The target is a RelE family toxin of a type II toxin-antitoxin system from Dolichospermum.

Target sequence: MNEGKQYKLKIKKSARKELLKLQPKFFKQVMSKIITLLDNPQPQDYKSLKGCPDLYRVDQGEFRIIYTIQEEEIEIFRVGKRNDDEVYENL

Starting binder sequence: DDDDDDDDDEEEEEVLTALAKAAQKLFKAAAKKVLKKMDKKKPSDKAYKLLQKLLIAYTTFQENPSAETAKKVIEIFKNLVKEIKKQ

All structures and outcomes below come from computational prediction, and no affinity has been measured.

The first candidate changes Tyr48 to Val and Gln52 to Trp in the binder's second helix. Tyr48 rests against target Pro24 and Phe27, and Gln52 against target Leu20. Once both substitutions are made, the binder is predicted to grip far more loosely than the starting design, which is kept. No reliable bound arrangement emerges. Valine may leave a gap, or tryptophan may crowd its neighbours.

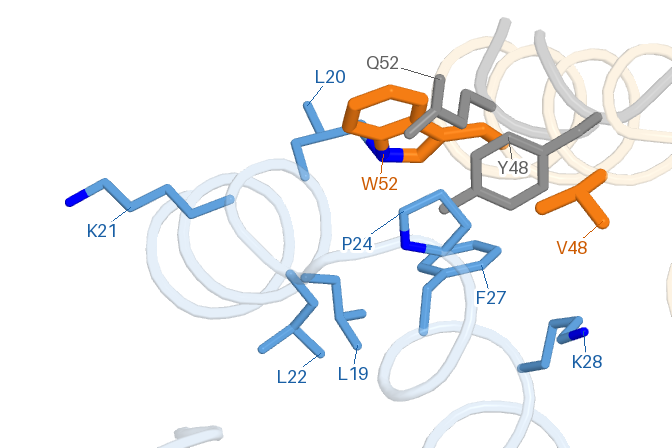
Tyr48 to Val and Gln52 to Trp near target Leu20, Pro24 and Phe27, with old side chains in gray, new ones in orange and target residues in blue. Throughout, dashed lines are the polar contacts of just the one model drawn; the text follows the consensus of the predictions, so the two can differ.

The next candidate changes Ala31 to Val in the first helix and Glu63 to Met in the second. Ala31 touches target Ile35, and Glu63 forms a salt bridge with target Lys13. The pair appears neutral for predicted binding and is not retained. Val31 additionally reaches target Met31, while Met63 stays against Lys13 without pairing charges, so a gain in packing may offset the lost bridge.

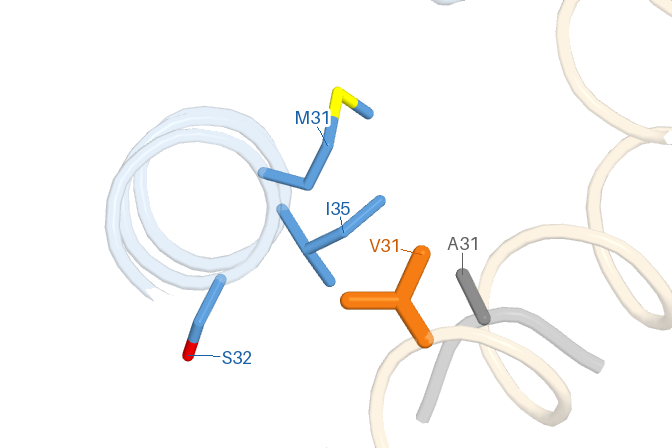
Ala31 to Val beside target Met31, Ser32 and Ile35.

Binder Leu55, which nestles among target Arg16, Leu19, Leu20 and Phe27, is changed to Phe. Where this substitution is made, predicted affinity slips, and leucine stays. The ring adds contacts with target Ile11 and Met31, but binder Phe27 and Tyr58 lose their hold on target Leu9, and binder Thr59 leaves Ile11. The extra bulk probably displaces the binder from this target strand.

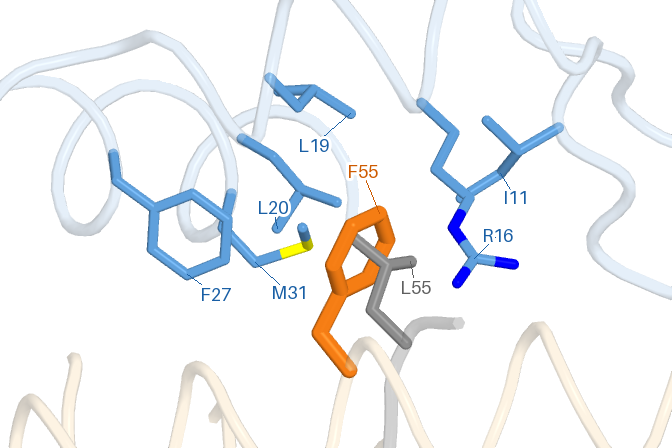
Leu55 to Phe among target Ile11, Arg16, Leu19, Leu20, Phe27 and Met31.

Another candidate combines Leu55 to Met, Thr59 to Gln and Thr60 to Asp. Next to the Leu55 site, binder Thr59 contacts target Ile11 and hydrogen-bonds to target Arg16, which Thr60 only grazes. On this prediction, the set would make binding weaker, and it is dropped. The binder's placement is uncertain, so the cause is unresolved, though longer, flexible side chains may fit less snugly at 55 and 59.

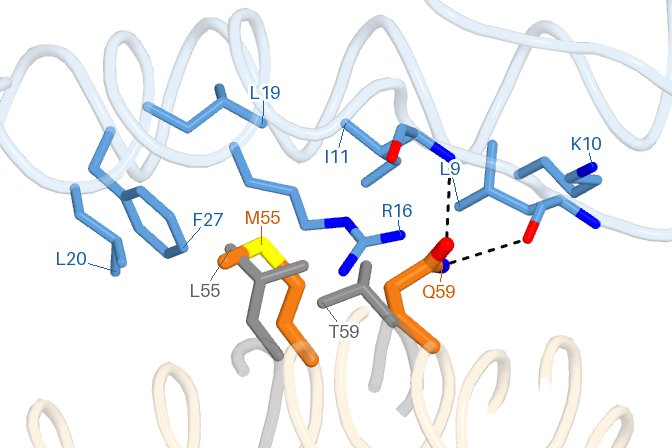
Leu55 to Met and Thr59 to Gln near target Ile11, Arg16, Leu19 and Leu20.

Gln24 to Tyr is tested with Leu55 to Tyr. Binder Gln24 hydrogen-bonds to the backbone of target Tyr7 and Leu9, and Leu55 occupies the largely nonpolar site already described. Grafting both onto the best design so far greatly loosens its predicted grip, and neither is kept. The complex cannot be modelled with confidence. Tyrosine probably cannot reproduce the glutamine amide's backbone bonds, and at 55 it again adds bulk.

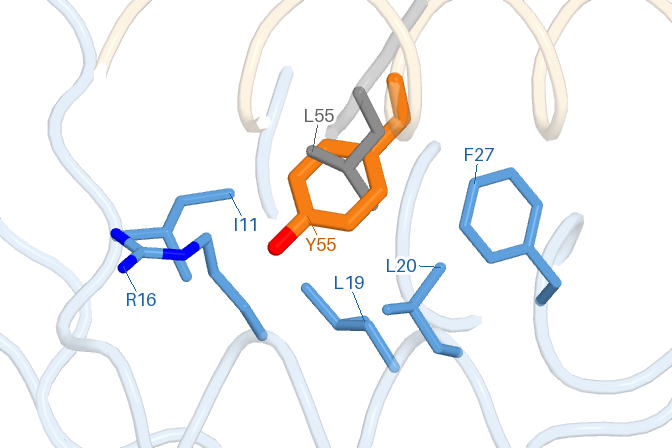
Leu55 to Tyr beside target Ile11, Arg16, Leu19, Leu20 and Phe27.

The following candidate changes Asp39 to Asn and Ile56 to Thr. Binder Asp39, in the first helix, has no consistent partner, while Ile56 covers target Leu20. Under these substitutions, predicted affinity moves downward, and the design is left as it was. Asn39 hydrogen-bonds to target Lys28, but Thr56 contacts target Arg16 instead of Leu20. Losing nonpolar cover on Leu20 may be the cost.

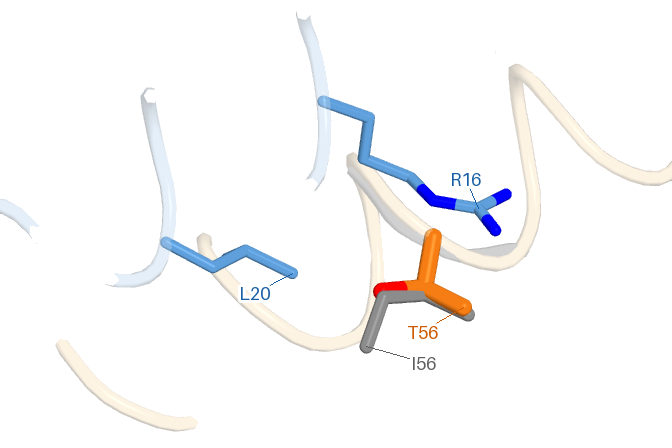
Ile56 to Thr near target Arg16 and Leu20.

In the first helix, Ala31 to Ser is paired with Leu35 to Ile. Ala31 touches target Ile35, and Leu35 lies against target Lys28 and Ser32. With both in place, the binder is predicted to grip more tightly, and this becomes the best design so far. Ser31 keeps the alanine's contact, binder Ile35 also reaches target Met31, and binder Phe27 picks up target Ile11. The helix seems to seat better, though neither substitution is tested alone.

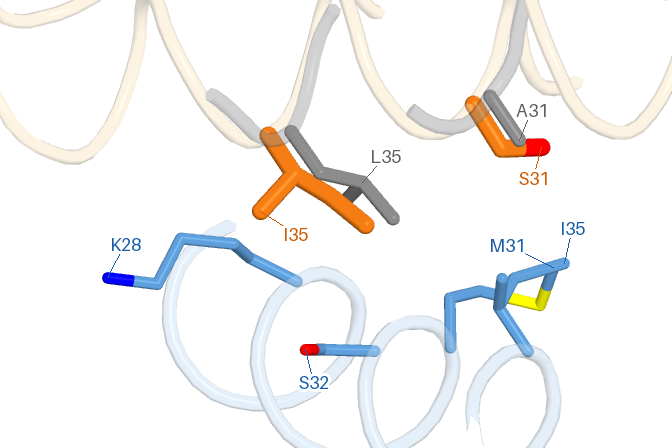
Ala31 to Ser and Leu35 to Ile facing target Lys28, Met31, Ser32 and Ile35.

The next candidate carries Asp39 to Ile, Ile56 to Val and Gln62 to Met. Binder Asp39 now forms a salt bridge with target Lys28, Ile56 covers target Leu20, and Gln62 hydrogen-bonds to the backbone of target Leu9 and Ile11. Together they amount to a large loss for predicted binding and are discarded. Ile39 scarcely reaches Lys28, Val56 shifts to target Arg16, and Met62 retains only packing against target Lys10. Removing polar anchors at two sites probably contributes.

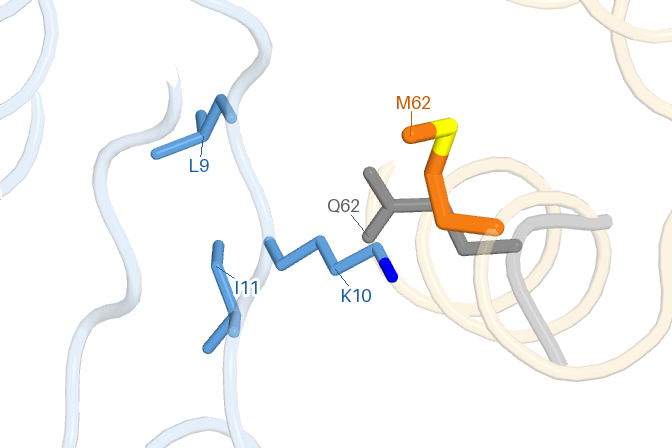
Gln62 to Met alongside target Leu9, Lys10 and Ile11.

Binder Leu55, still enclosed by target Arg16, Leu19, Leu20 and Phe27, is changed to Arg. Here predicted affinity falls steeply, and leucine is retained. The model finds no convincing way to dock the binder. Arginine would put a long, charged side chain into a nonpolar site beside the like charge of Arg16.

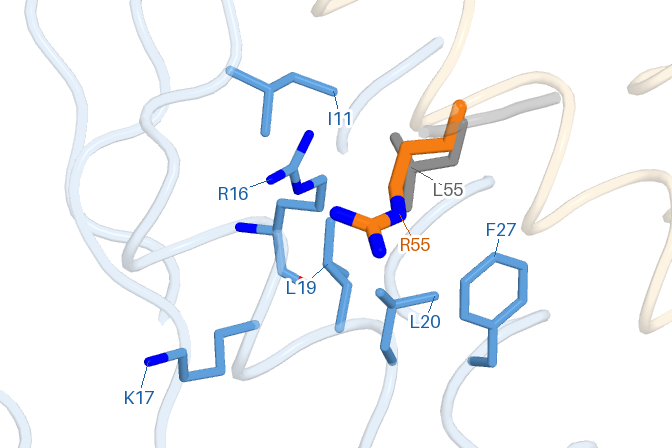
Leu55 to Arg, superimposed on the earlier design's pose, near target Arg16, Leu19, Leu20 and Phe27.

Tyr48 to Phe is tested alone. The binder's tyrosine lies on target Pro24 and Phe27 and hydrogen-bonds to the backbone of target Leu22. On this prediction, binding would be essentially no different, and the substitution is not adopted here. Phenylalanine keeps the packing without the hydrogen bond, suggesting that the hydroxyl adds little.

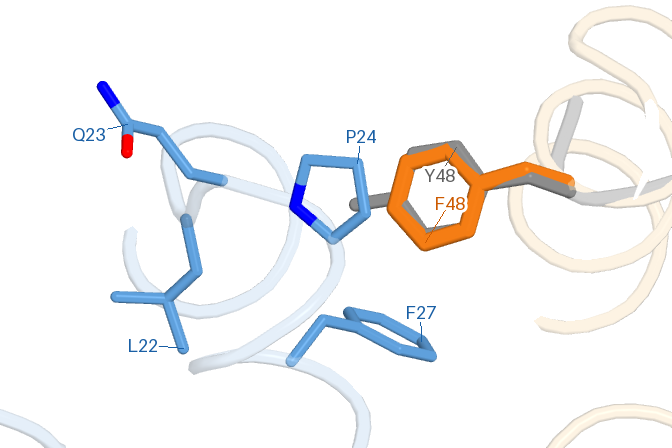
Tyr48 to Phe beside target Leu22, Pro24 and Phe27.

Another candidate joins Lys28 to Ile, Asp39 to Asn and Tyr48 to Phe. Binder Lys28 touches target Ile35 and pairs with target Asp39, binder Asp39 pairs with target Lys28, and Tyr48 sits as before. Grafting them onto the best design so far improves its predicted grip, and all are carried forward. Ile28 contacts target Ile35 and Leu38, Asn39 hydrogen-bonds to target Lys28, and Phe48 keeps its ring contacts, while Ser31 loses touch with the target. Since Phe48 alone is neutral, the gain plausibly comes from Ile28's nonpolar packing, from Asn39 or from both.

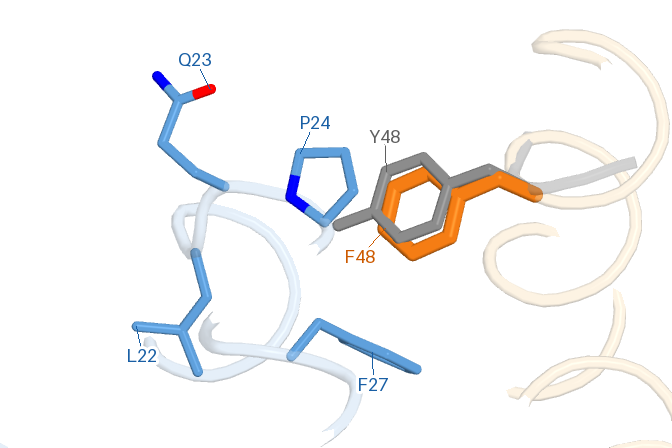
Tyr48 to Phe near target Leu22, Gln23, Pro24 and Phe27.

Binder Lys21, a first-helix residue with no lasting target contact, is changed to Met. Under this substitution, predicted affinity hardly moves, and lysine stays. Methionine finds no steady partner either, as expected for a position outside the interface.

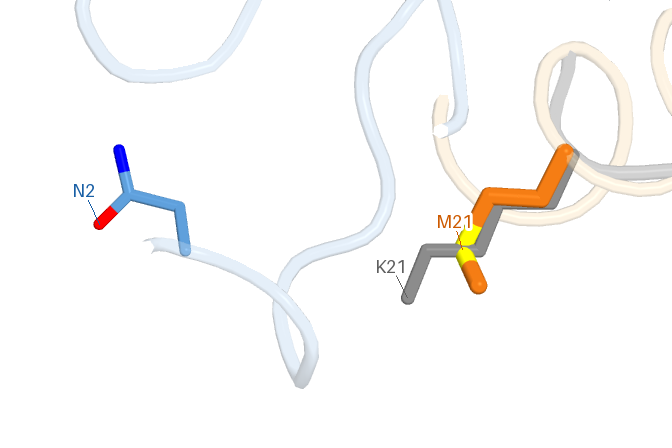
Lys21 to Met with target Asn2.

Lys32 to Ile is combined with Asn39 to Gln. Binder Lys32 leans on target Ile35, and Asn39 hydrogen-bonds to target Lys28. Once these are made, the binder is expected to grip more loosely than the best design so far, which stands. Both new side chains only brush their partners. Isoleucine may lack the reach of lysine, and glutamine may place its amide too far out.

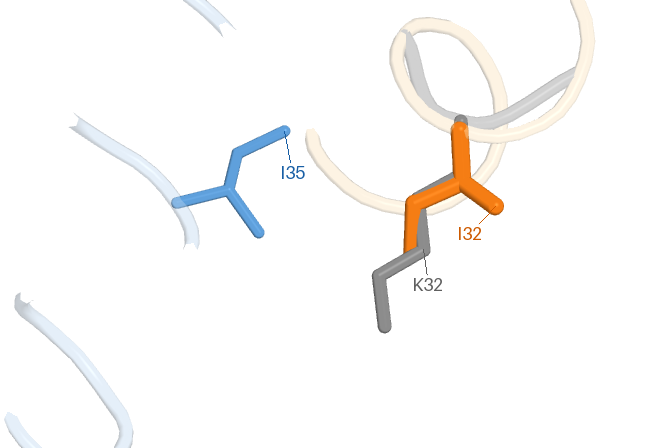
Lys32 to Ile beside target Ile35.

The next candidate changes Phe48 to Met and Tyr58 to Ile. Binder Phe48 covers target Pro24 and Phe27, and Tyr58 hydrogen-bonds to the backbone of target Leu9. The pair is a large loss for predicted binding and is not kept. No dependable complex is obtained. Methionine lacks the flat ring and isoleucine the hydroxyl, and either absence could matter.

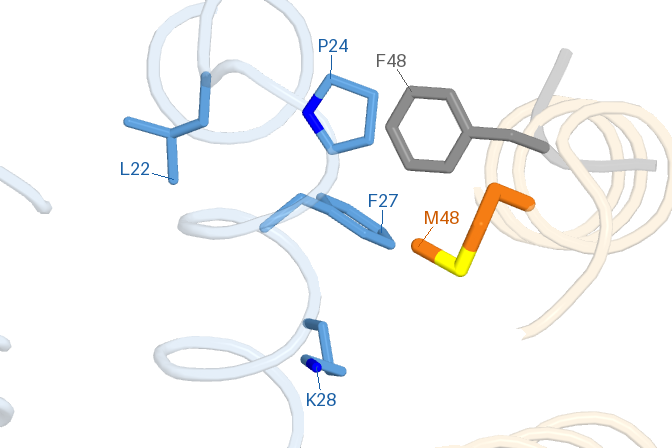
Phe48 to Met near target Leu22, Pro24, Phe27 and Lys28.

Lys21 to Tyr is tested with Phe48 to Asp. Binder Lys21 has no regular partner, whereas Phe48 lies on target Pro24 and Phe27. Where both are made, predicted affinity slips, and they are dropped. Tyr21 stays out of contact. Asp48 gains a salt bridge to target Lys28 but leaves target Phe27, and binder Ile28 loses target Ile35. The new charge pair apparently does not repay the lost aromatic packing.

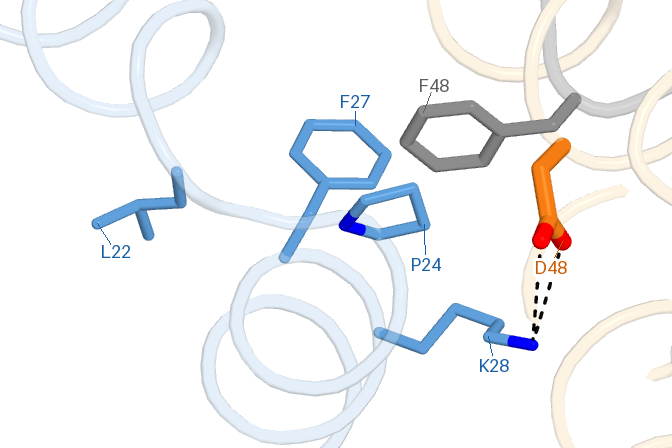
Phe48 to Asp near target Pro24, Phe27 and Lys28.

Binder Ser44, in the loop between the first two helices and without steady target contact, is changed to Asn. On this prediction, the substitution would make binding stronger, and it enters the best design so far. Asn44 makes no steady contact either, so the interface does not explain the gain. An effect on loop shape is possible.

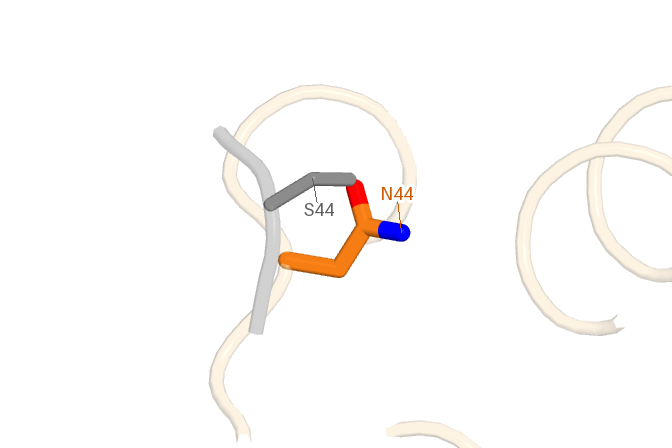
Ser44 to Asn, with no target residue near enough to be drawn.

Another candidate carries Ile35 to Tyr, Asn39 to Asp and Thr60 to Asp. Binder Ile35 contacts target Lys28, Met31 and Ser32, Asn39 hydrogen-bonds to that lysine, and Thr60 skims target Arg16. Grafting these onto the best design so far loosens its predicted grip, and none is retained. Asp39 and Asp60 form salt bridges with Lys28 and Arg16, respectively, but Tyr35 keeps only Lys28. Binder Phe27 also loses target Leu9 and Ile11, and Ile28 loses target Leu38, suggesting that the large ring unseats the first helix.

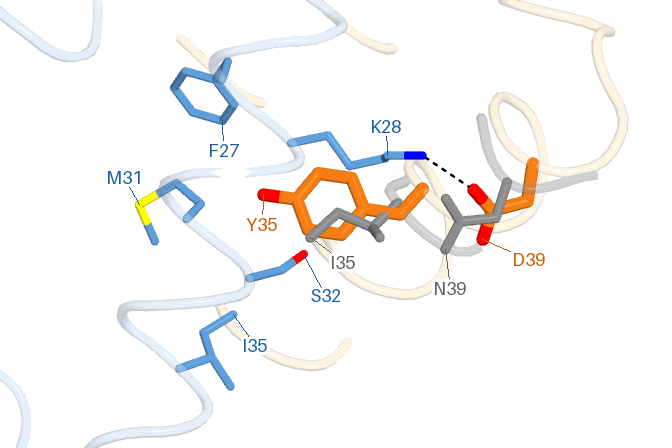
Ile35 to Tyr and Asn39 to Asp near target Lys28, Met31, Ser32 and Ile35.

The best design overall carries Lys28 to Ile, Ala31 to Ser, Leu35 to Ile, Asp39 to Asn, Ser44 to Asn and Tyr48 to Phe. Its interface is modelled with confidence, and it is predicted to bind far better than the starting design.

Final binder sequence: DDDDDDDDDEEEEEVLTALAKAAQKLFIAASKKVIKKMNKKKPNDKAFKLLQKLLIAYTTFQENPSAETAKKVIEIFKNLVKEIKKQ

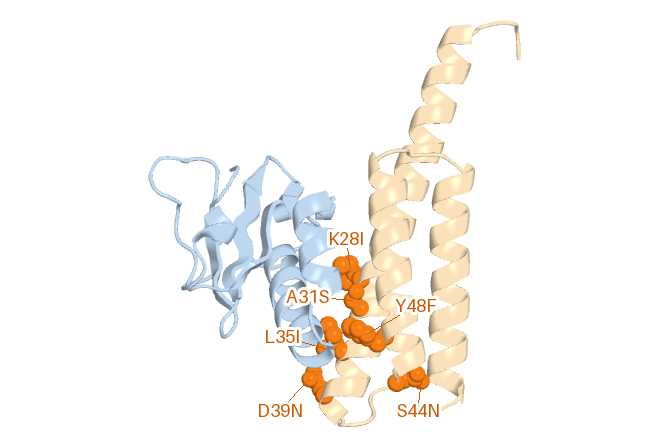
The final complex, with the target in pale blue, the binder in pale orange and side chains that differ from the start as orange spheres.

For this target, the predictions favor closely fitted nonpolar packing bordered by hydrogen bonds. In the binder's first helix, Phe27, Ile28 and Ile35 together cover target Leu9, Ile11, Met31, Ile35 and Leu38. In the second, they favor an aromatic ring at 48 against target Pro24 and Phe27, leucine at 55 beside target Leu19 and Leu20, and isoleucine at 56 over Leu20. The best design also keeps binder Gln24, Tyr58 and Gln62 bonded to the backbone of the target strand around Leu9, Thr59 bonded to target Arg16, and Asn39 bonded to target Lys28. Asparagine at binder position 44 is favored for reasons the contacts do not reveal.

The predictions disfavor a ring or a positive charge at binder position 55. With less certainty, because the substitutions come in groups, they also disfavor a ring at 35, a non-aromatic residue at 48, a smaller one at 56, and loss of the side chains that bond to the target backbone. New salt bridges do not appear to compensate for disrupted packing.